Substitutions in a minibinder against a DUF2147 protein

The target is a DUF2147 domain-containing protein from Nitrosomonadales.

Target sequence: MGAQADITGLWQEYDDDTGKVDALIRISRKADNTYEGAIEKVVEQPGIPSETECSHCTGELHNHPMLGLRILWGMKRHDKLHYEDGEILDPDDGKIYHCSIRLSEDGKTLQVTGFINFSWIGQSEIWRRSE

Starting binder sequence: MRARTLVLTGVPPSAPFTLEVYDENGTPVPVAGIEPGQVLTPAEAQAGLDEAVRIARERARRNPELTLRARLRYEGDVVDVEIAGLTLRVRRLR

Predicted starting complex, target first:
Amino acid sequence: MGAQADITGLWQEYDDDTGKVDALIRISRKADNTYEGAIEKVVEQPGIPSETECSHCTGELHNHPMLGLRILWGMKRHDKLHYEDGEILDPDDGKIYHCSIRLSEDGKTLQVTGFINFSWIGQSEIWRRSE
Amino acid sequence: MRARTLVLTGVPPSAPFTLEVYDENGTPVPVAGIEPGQVLTPAEAQAGLDEAVRIARERARRNPELTLRARLRYEGDVVDVEIAGLTLRVRRLR
Repeated sequence: MGAQADITGLWQEYDDDTGKVDALIRISRKADNTYEGAIEKVVEQPGIPSETECSHCTGELHNHPMLGLRILWGMKRHDKLHYEDGEILDPDDGKIYHCSIRLSEDGKTLQVTGFINFSWIGQSEIWRRSE
Repeated sequence: MRARTLVLTGVPPSAPFTLEVYDENGTPVPVAGIEPGQVLTPAEAQAGLDEAVRIARERARRNPELTLRARLRYEGDVVDVEIAGLTLRVRRLR
């Protein structure tokens, strides 16, 4: 009963320094069967002020509230565990990266990768299912 | 902050890589026993990147201004990235 078959739901992003949850990201499936995600909660870390707005974002997203910010979109499910062809916004630098996601076999973790050079090297992080 | 790492993906298992790691002064930093110019599989290059990130984080705990730079080569493409401290901040330098 525990594992959902897809990446929808609420996910925990972690601060590497403290090991504590940094944000909660809600991923949902759209009517066109792509997946998107938005910040549902920002969790402040002791001694590190949290930004309430995306100051490094550009265009219409400049100073957009962090709460409710769409950071992931256009993800397509290619098979049971692999999602590709999406984009992810990194609020820390305001840049958009091509994105892939791998769901673990137990459905409880995501490996979220934003590509640095568009093809073969990326930054990856682990999100853990909250719901 | 994010609990990030660098990952090689979307390449054949035998794809030939080279990896060089330098500190903020341009001094080579040995990782995973890799020599400059050594031809590596993606798994071997990945092990080197994992070690570089670990070293960068360890150094940043002592002095947040310390960084590492990783230079990767694959199919004639050269990617230089800066690995900044406890927060993995990756900037393509070229």

All structures and changes in binding described here come from computation, not from measurement.

Q: Would the R4E mutant bind the target less well than the starting design?

A: Yes, it is predicted to bind far less well. R4, in a binder loop, forms salt bridges with target D90 and E125 and lies against target Q123. With glutamate there, the binder cannot be placed reliably on the target, so there are no new contacts to read. The likely cause is that a negative charge now faces the acidic residues that attracted arginine. The starting design remains the running best.

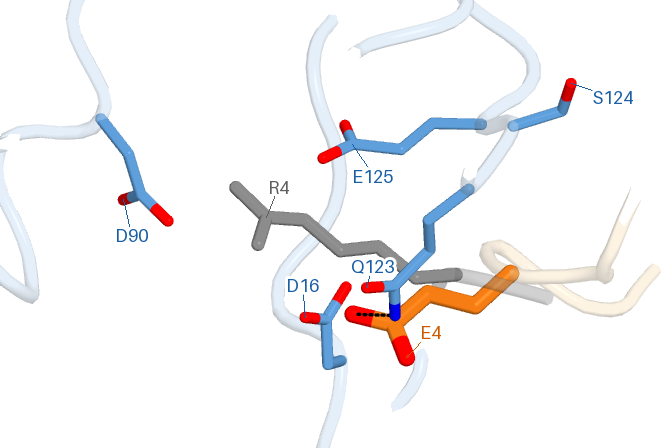
R4E near target D16, D90, Q123, S124 and E125, with the old side chain in gray, the new one in orange and target residues in blue. Here and below, any dashes link polar atoms that lie close in one sampled model; the description keeps to bonds found in a majority of the models.

Q: Suppose A3Q were present. Would the design become a poorer binder?

A: No, it is predicted to be a better one. The binder's loop residue A3 only grazes target D16 and the stretch from S124 to I126. Glutamine rests against target D16 and hydrogen bonds to its backbone, which suggests that the extra reach and the amide group are useful here. Elsewhere, binder M1 meets target Y14, binder D77 and V79 meet target F118, and D77 eases away from target W120. A3Q is carried forward.

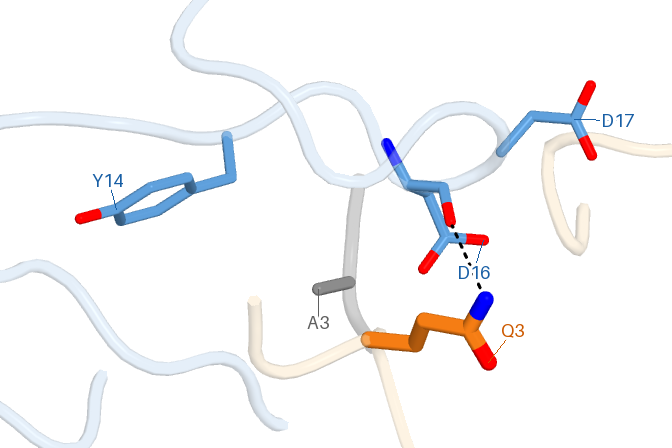
A3Q with target Y14, D16 and D17.

Q: Is L88I worth adding to the binder?

A: Probably not; binding is predicted to fall. In the binder's fifth strand, the backbone of L88 hydrogen bonds to target D16, whereas that of I88 bonds to target Q123. Binder V90 and R92 gain contact with target F118, but binder Q3 loses its hydrogen bond to target D16, and binder R4 loses a salt bridge with target D92 and its packing against E125. Isoleucine branches closer to the backbone than leucine, which may disturb this polar network. L88 stays.

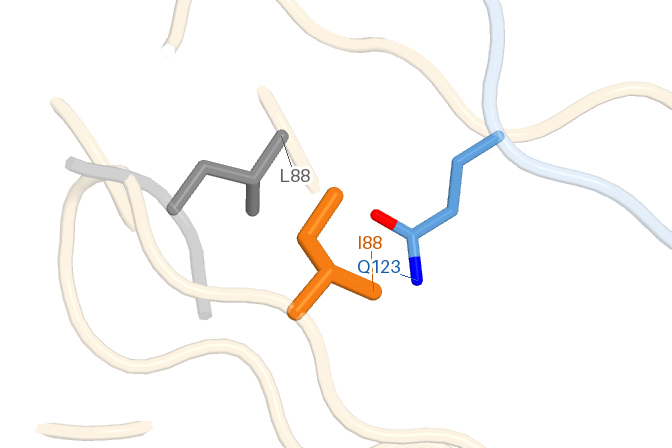
L88I beside target Q123, with the old binder laid onto the new pose.

Q: Does A70P help or hurt?

A: It helps, according to the prediction. A70 sits in a binder loop without a lasting target contact, while proline lies against target Q123. The binder also shifts on the target: its R4 gains a salt bridge with target D16 and a hydrogen bond to Q123, and its L68 backbone bonds to target D17. In exchange, binder M1 leaves target Y14, and R4 gives up a backbone hydrogen bond to target D16 and its packing against E125. Proline restricts the backbone and may hold the loop in a shape that suits this arrangement. The running best is now A3Q+A70P.

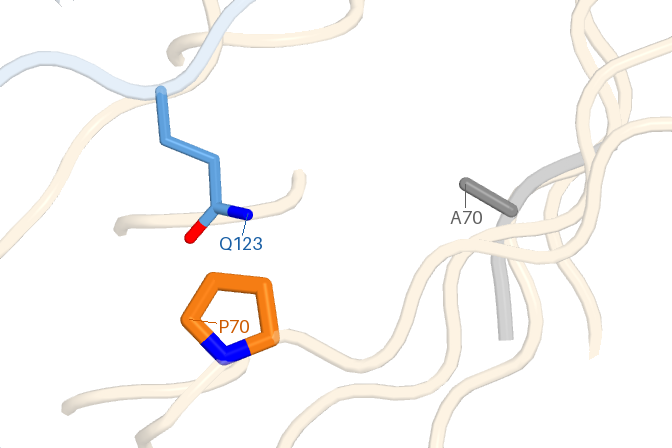
A70P beside target Q123, with the old binder laid onto the new pose.

Q: Would the R69M mutant bind less well than the running best?

A: Yes, weaker binding is expected. The binder's loop residue R69 forms salt bridges with an acidic cluster on the target, made up of D16, D90, D92 and D93. Methionine merely rests against target D92. It is long and flexible like arginine but uncharged, so the positive charge appears to be what matters. R69 is kept.

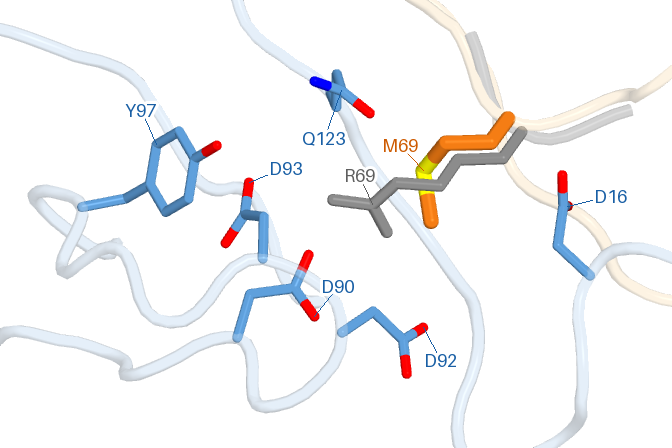
R69M with target D16, D90, D92, D93, Y97 and Q123.

Q: Suppose the binder carried R4H. Would it hold the target more poorly?

A: Yes, the prediction is for poorer binding. In the running best, R4 forms salt bridges with target D16, D90 and E125 and a hydrogen bond to Q123. Histidine replaces these with a backbone hydrogen bond to target S124. Being shorter and mostly neutral, it is probably unable to engage the acidic groups. New contacts of binder Q3 with target I126 and binder Y74 with target S119 do not make up the difference, and R4H is dropped.

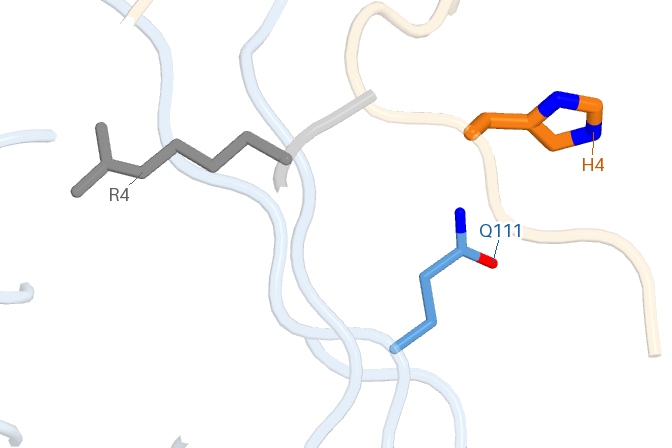
R4H and target Q111, with the old binder laid onto the new pose.

Q: How about P70L? Is it worth making?

A: Probably not, as computed binding weakens. Binder P70 touches target Q123, but leucine finds no stable partner. The binder shifts, losing the R4 salt bridge to target D16, the R4 hydrogen bond to target Q123 and the L68 backbone bond to target D17, all of which arrived with proline. Other contacts form, including a salt bridge from binder R57 to target D16, without compensating. Proline's advantage over both alanine and leucine points to loop shape more than hydrophobic bulk. P70 stays.

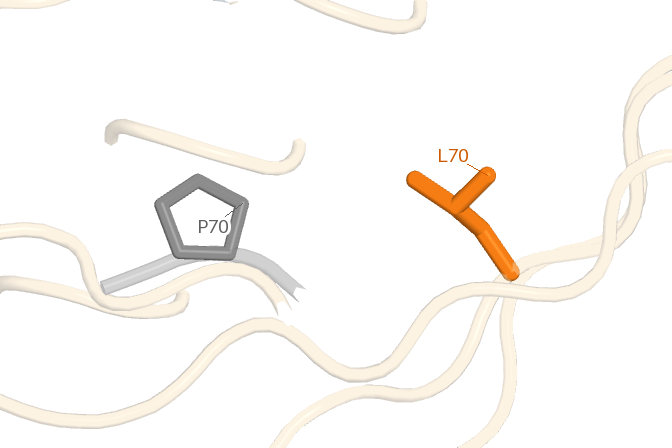
P70L, with the old binder laid onto the new pose and no target residue near enough to draw.

Q: Does L6T help or hurt binding?

A: It is predicted to hurt. L6, in the binder's first strand, only brushes target G122 and Q123. Threonine touches target I121 and hydrogen bonds to Q123, and binder V90 also reaches target I121. However, binder R4 loses its own hydrogen bond to target Q123. Threonine may compete for that partner, or leucine may support the binder's fold better. L6 is retained.

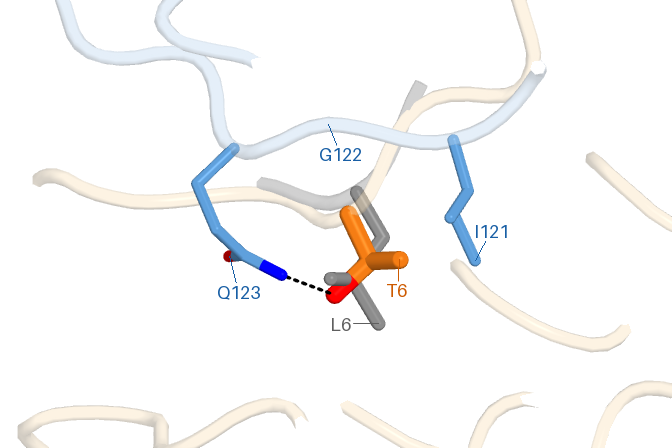
L6T with target I121, G122 and Q123.

Q: Would the V11M mutant bind the target less well than the running best?

A: Yes, less well in the prediction. Both valine and methionine at this binder loop position lie against target W120. The mutant also adds contacts from binder T9 to target F115 and from binder Y74 to target S119, so the contacts do not explain the decline. V11 stays.

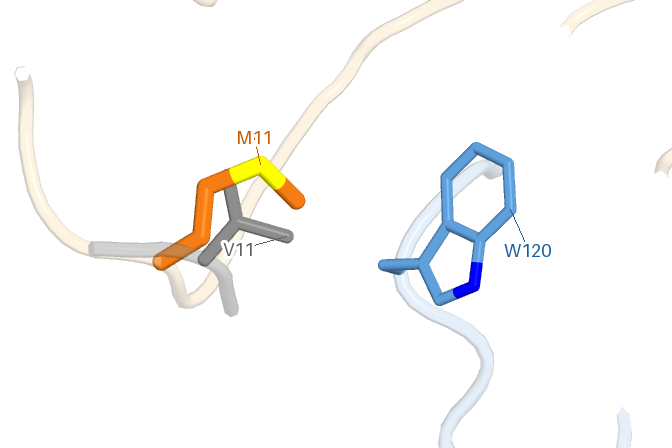
V11M beside target W120.

Q: Suppose R4E were added to A3Q+A70P. Would that make a poorer binder?

A: Yes, a poorer one is predicted. This time the binder can be placed, and its E4 still hydrogen bonds to target Q123. But the salt bridges with target D16, D90 and E125 are gone, and the new carboxylate sits close to those of D16 and E125. Binder L72 also loses touch with target Q123. Keeping a hydrogen bond apparently cannot offset turning attraction into repulsion. The running best keeps R4.

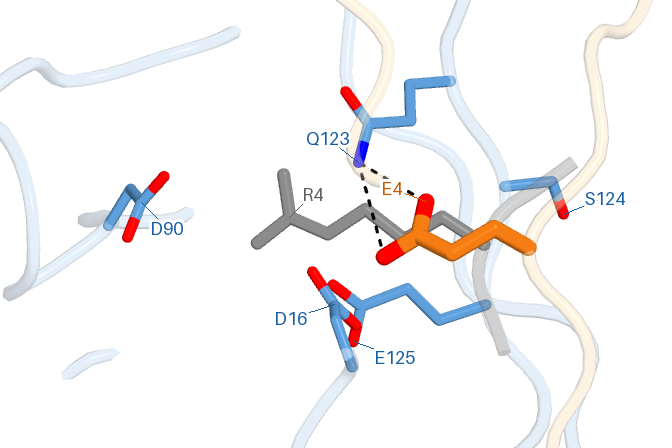
R4E with target D16, D90, Q123, S124 and E125.

Q: Is V7F a worthwhile substitution?

A: Probably not; a large fall in binding is predicted. V7, in the binder's first strand, makes a backbone-to-backbone hydrogen bond with target G122. Phenylalanine keeps that bond, while binder R4 gains packing against target E125 and binder L68 against target D16. These contacts leave the large loss unexplained, though a bulky ring might fit badly where the strands of the two proteins pair. V7 is kept.

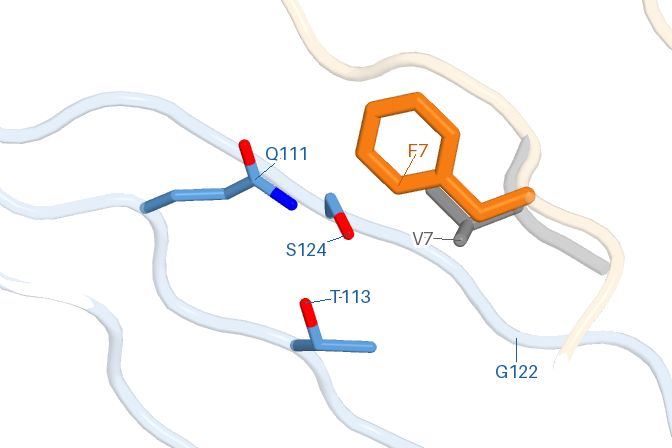
V7F with target Q111, T113, G122 and S124.

Q: Does D77V help or hurt?

A: It hurts the modelled binding. D77, in a binder loop, hardly reaches target W120, whereas valine settles against it. The binder shifts, gaining contacts with target F115, I116 and W120 through its T9, V90 and Y74, respectively. It also loses the hydrogen bonds from its R4 to target Q123 and from its L68 backbone to target D17. The extra hydrophobic contact seems to come at the expense of the polar side of the interface. D77 stays.

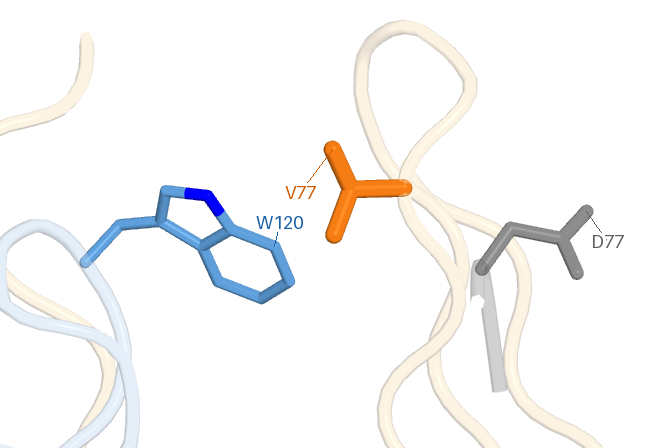
D77V beside target W120.

Q: Would the T9I mutant bind less well than the running best?

A: No, it is predicted to bind better. The binder's loop residue T9 lies against target W120, and their backbones share a hydrogen bond. Isoleucine preserves both interactions and also packs against target F115 and I121, although binder V11 loses contact with target W120. A larger side chain with no hydroxyl plausibly suits this hydrophobic patch. The running best becomes A3Q+T9I+A70P.

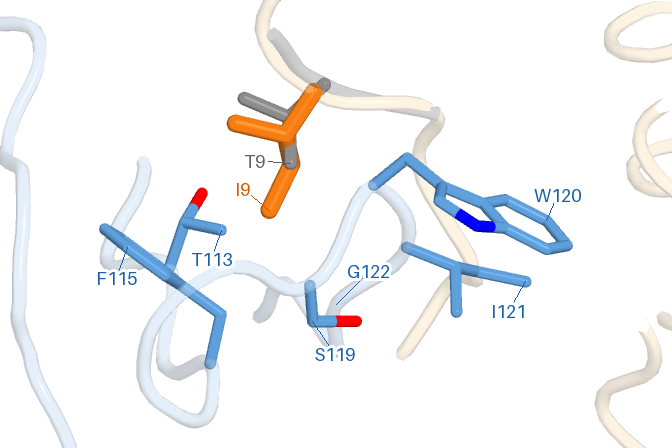
T9I with target T113, F115, S119, W120, I121 and G122.

Q: Suppose A32N were present. Would the binder be any poorer?

A: No, it is expected to bind about as well as before. Neither alanine nor asparagine at this binder loop position keeps in contact with the target, which probably explains the tolerance. Binder R69 loses its salt bridge with target D16 at no evident cost. A32N is not carried forward.

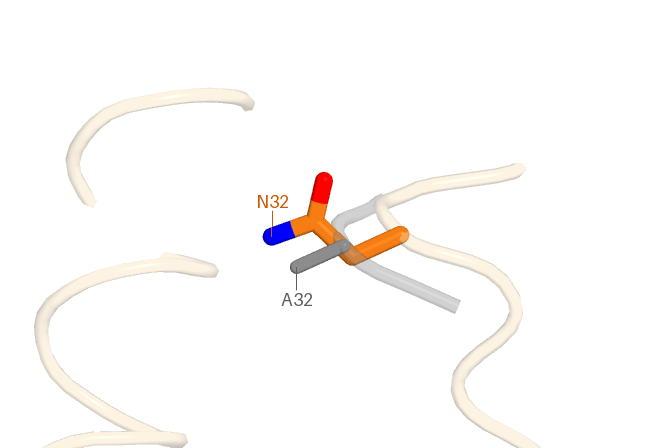
A32N, with no target residue near enough to draw.

Q: What about R91E? Is it worth it?

A: Not for binding; essentially no change is predicted. Position 91, in the binder's fifth strand, only skims target W120 with either side chain. Unlike binder R4, this arginine has no salt bridge with the target to lose, which may be why reversing its charge matters so little. The running best is unchanged.

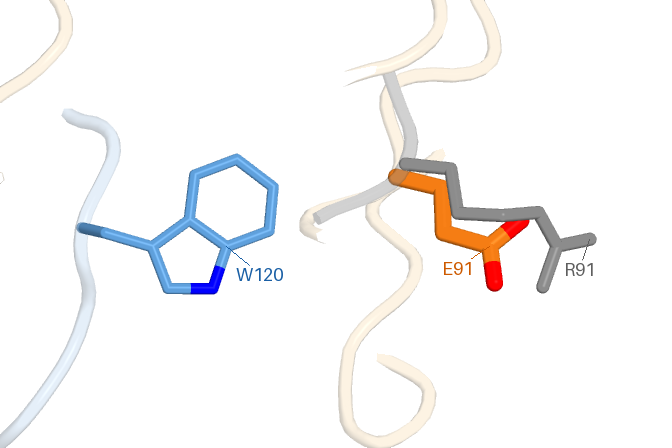
R91E near target W120.

Q: Does R4E help or hurt when added to A3Q+T9I+A70P?

A: It is predicted to hurt. Here binder R4 forms salt bridges with target D16 and E125 and hydrogen bonds to Q123. Glutamate makes none of these bonds, resting against target E125 with its negative charge near D16. Binder L72 again parts from target Q123. Charge mismatch remains the likely explanation, and R4 stays.

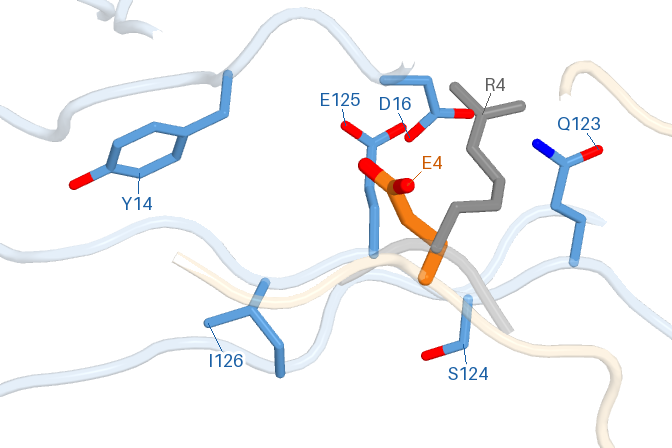
R4E with target Y14, D16, Q123, S124, E125 and I126.

Q: Which design is best overall?

A: It is A3Q+T9I+A70P, which is predicted to bind far better than the starting design and has a confidently modelled interface.

Final binder sequence: MRQRTLVLIGVPPSAPFTLEVYDENGTPVPVAGIEPGQVLTPAEAQAGLDEAVRIARERARRNPELTLRPRLRYEGDVVDVEIAGLTLRVRRLR

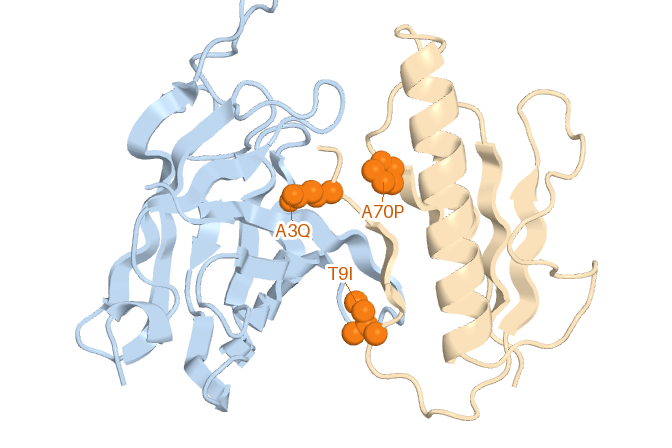
The whole final complex, with the target in pale blue, the binder in pale orange and the side chains changed by A3Q+T9I+A70P as orange spheres.

Q: What does this target want from a binder?

A: The predictions favor a paired strand supported by a charged region and a hydrophobic one. Binder T5 and V7 bond backbone to backbone with target S124 and G122. Arginines at binder positions 4 and 69 engage the target's acidic D16, D90, D92, D93 and E125. Nearby, proline is favored at binder position 70, against target Q123. Glutamine is favored over alanine at position 3, though it is not among the main contacts of the final complex.

The target's hydrophobic F115, I116, W120 and I121 are met by nonpolar and aromatic side chains, including binder L8, I9, F17, Y74, V79 and V90, with isoleucine preferred to threonine at position 9.

The predictions argue most strongly against glutamate at binder position 4 and phenylalanine at position 7. They also disfavor losing the positive charge at 4 or 69 or the proline at 70. L6T, V11M, D77V and L88I are best avoided too: each creates new contacts, yet each lowers predicted binding.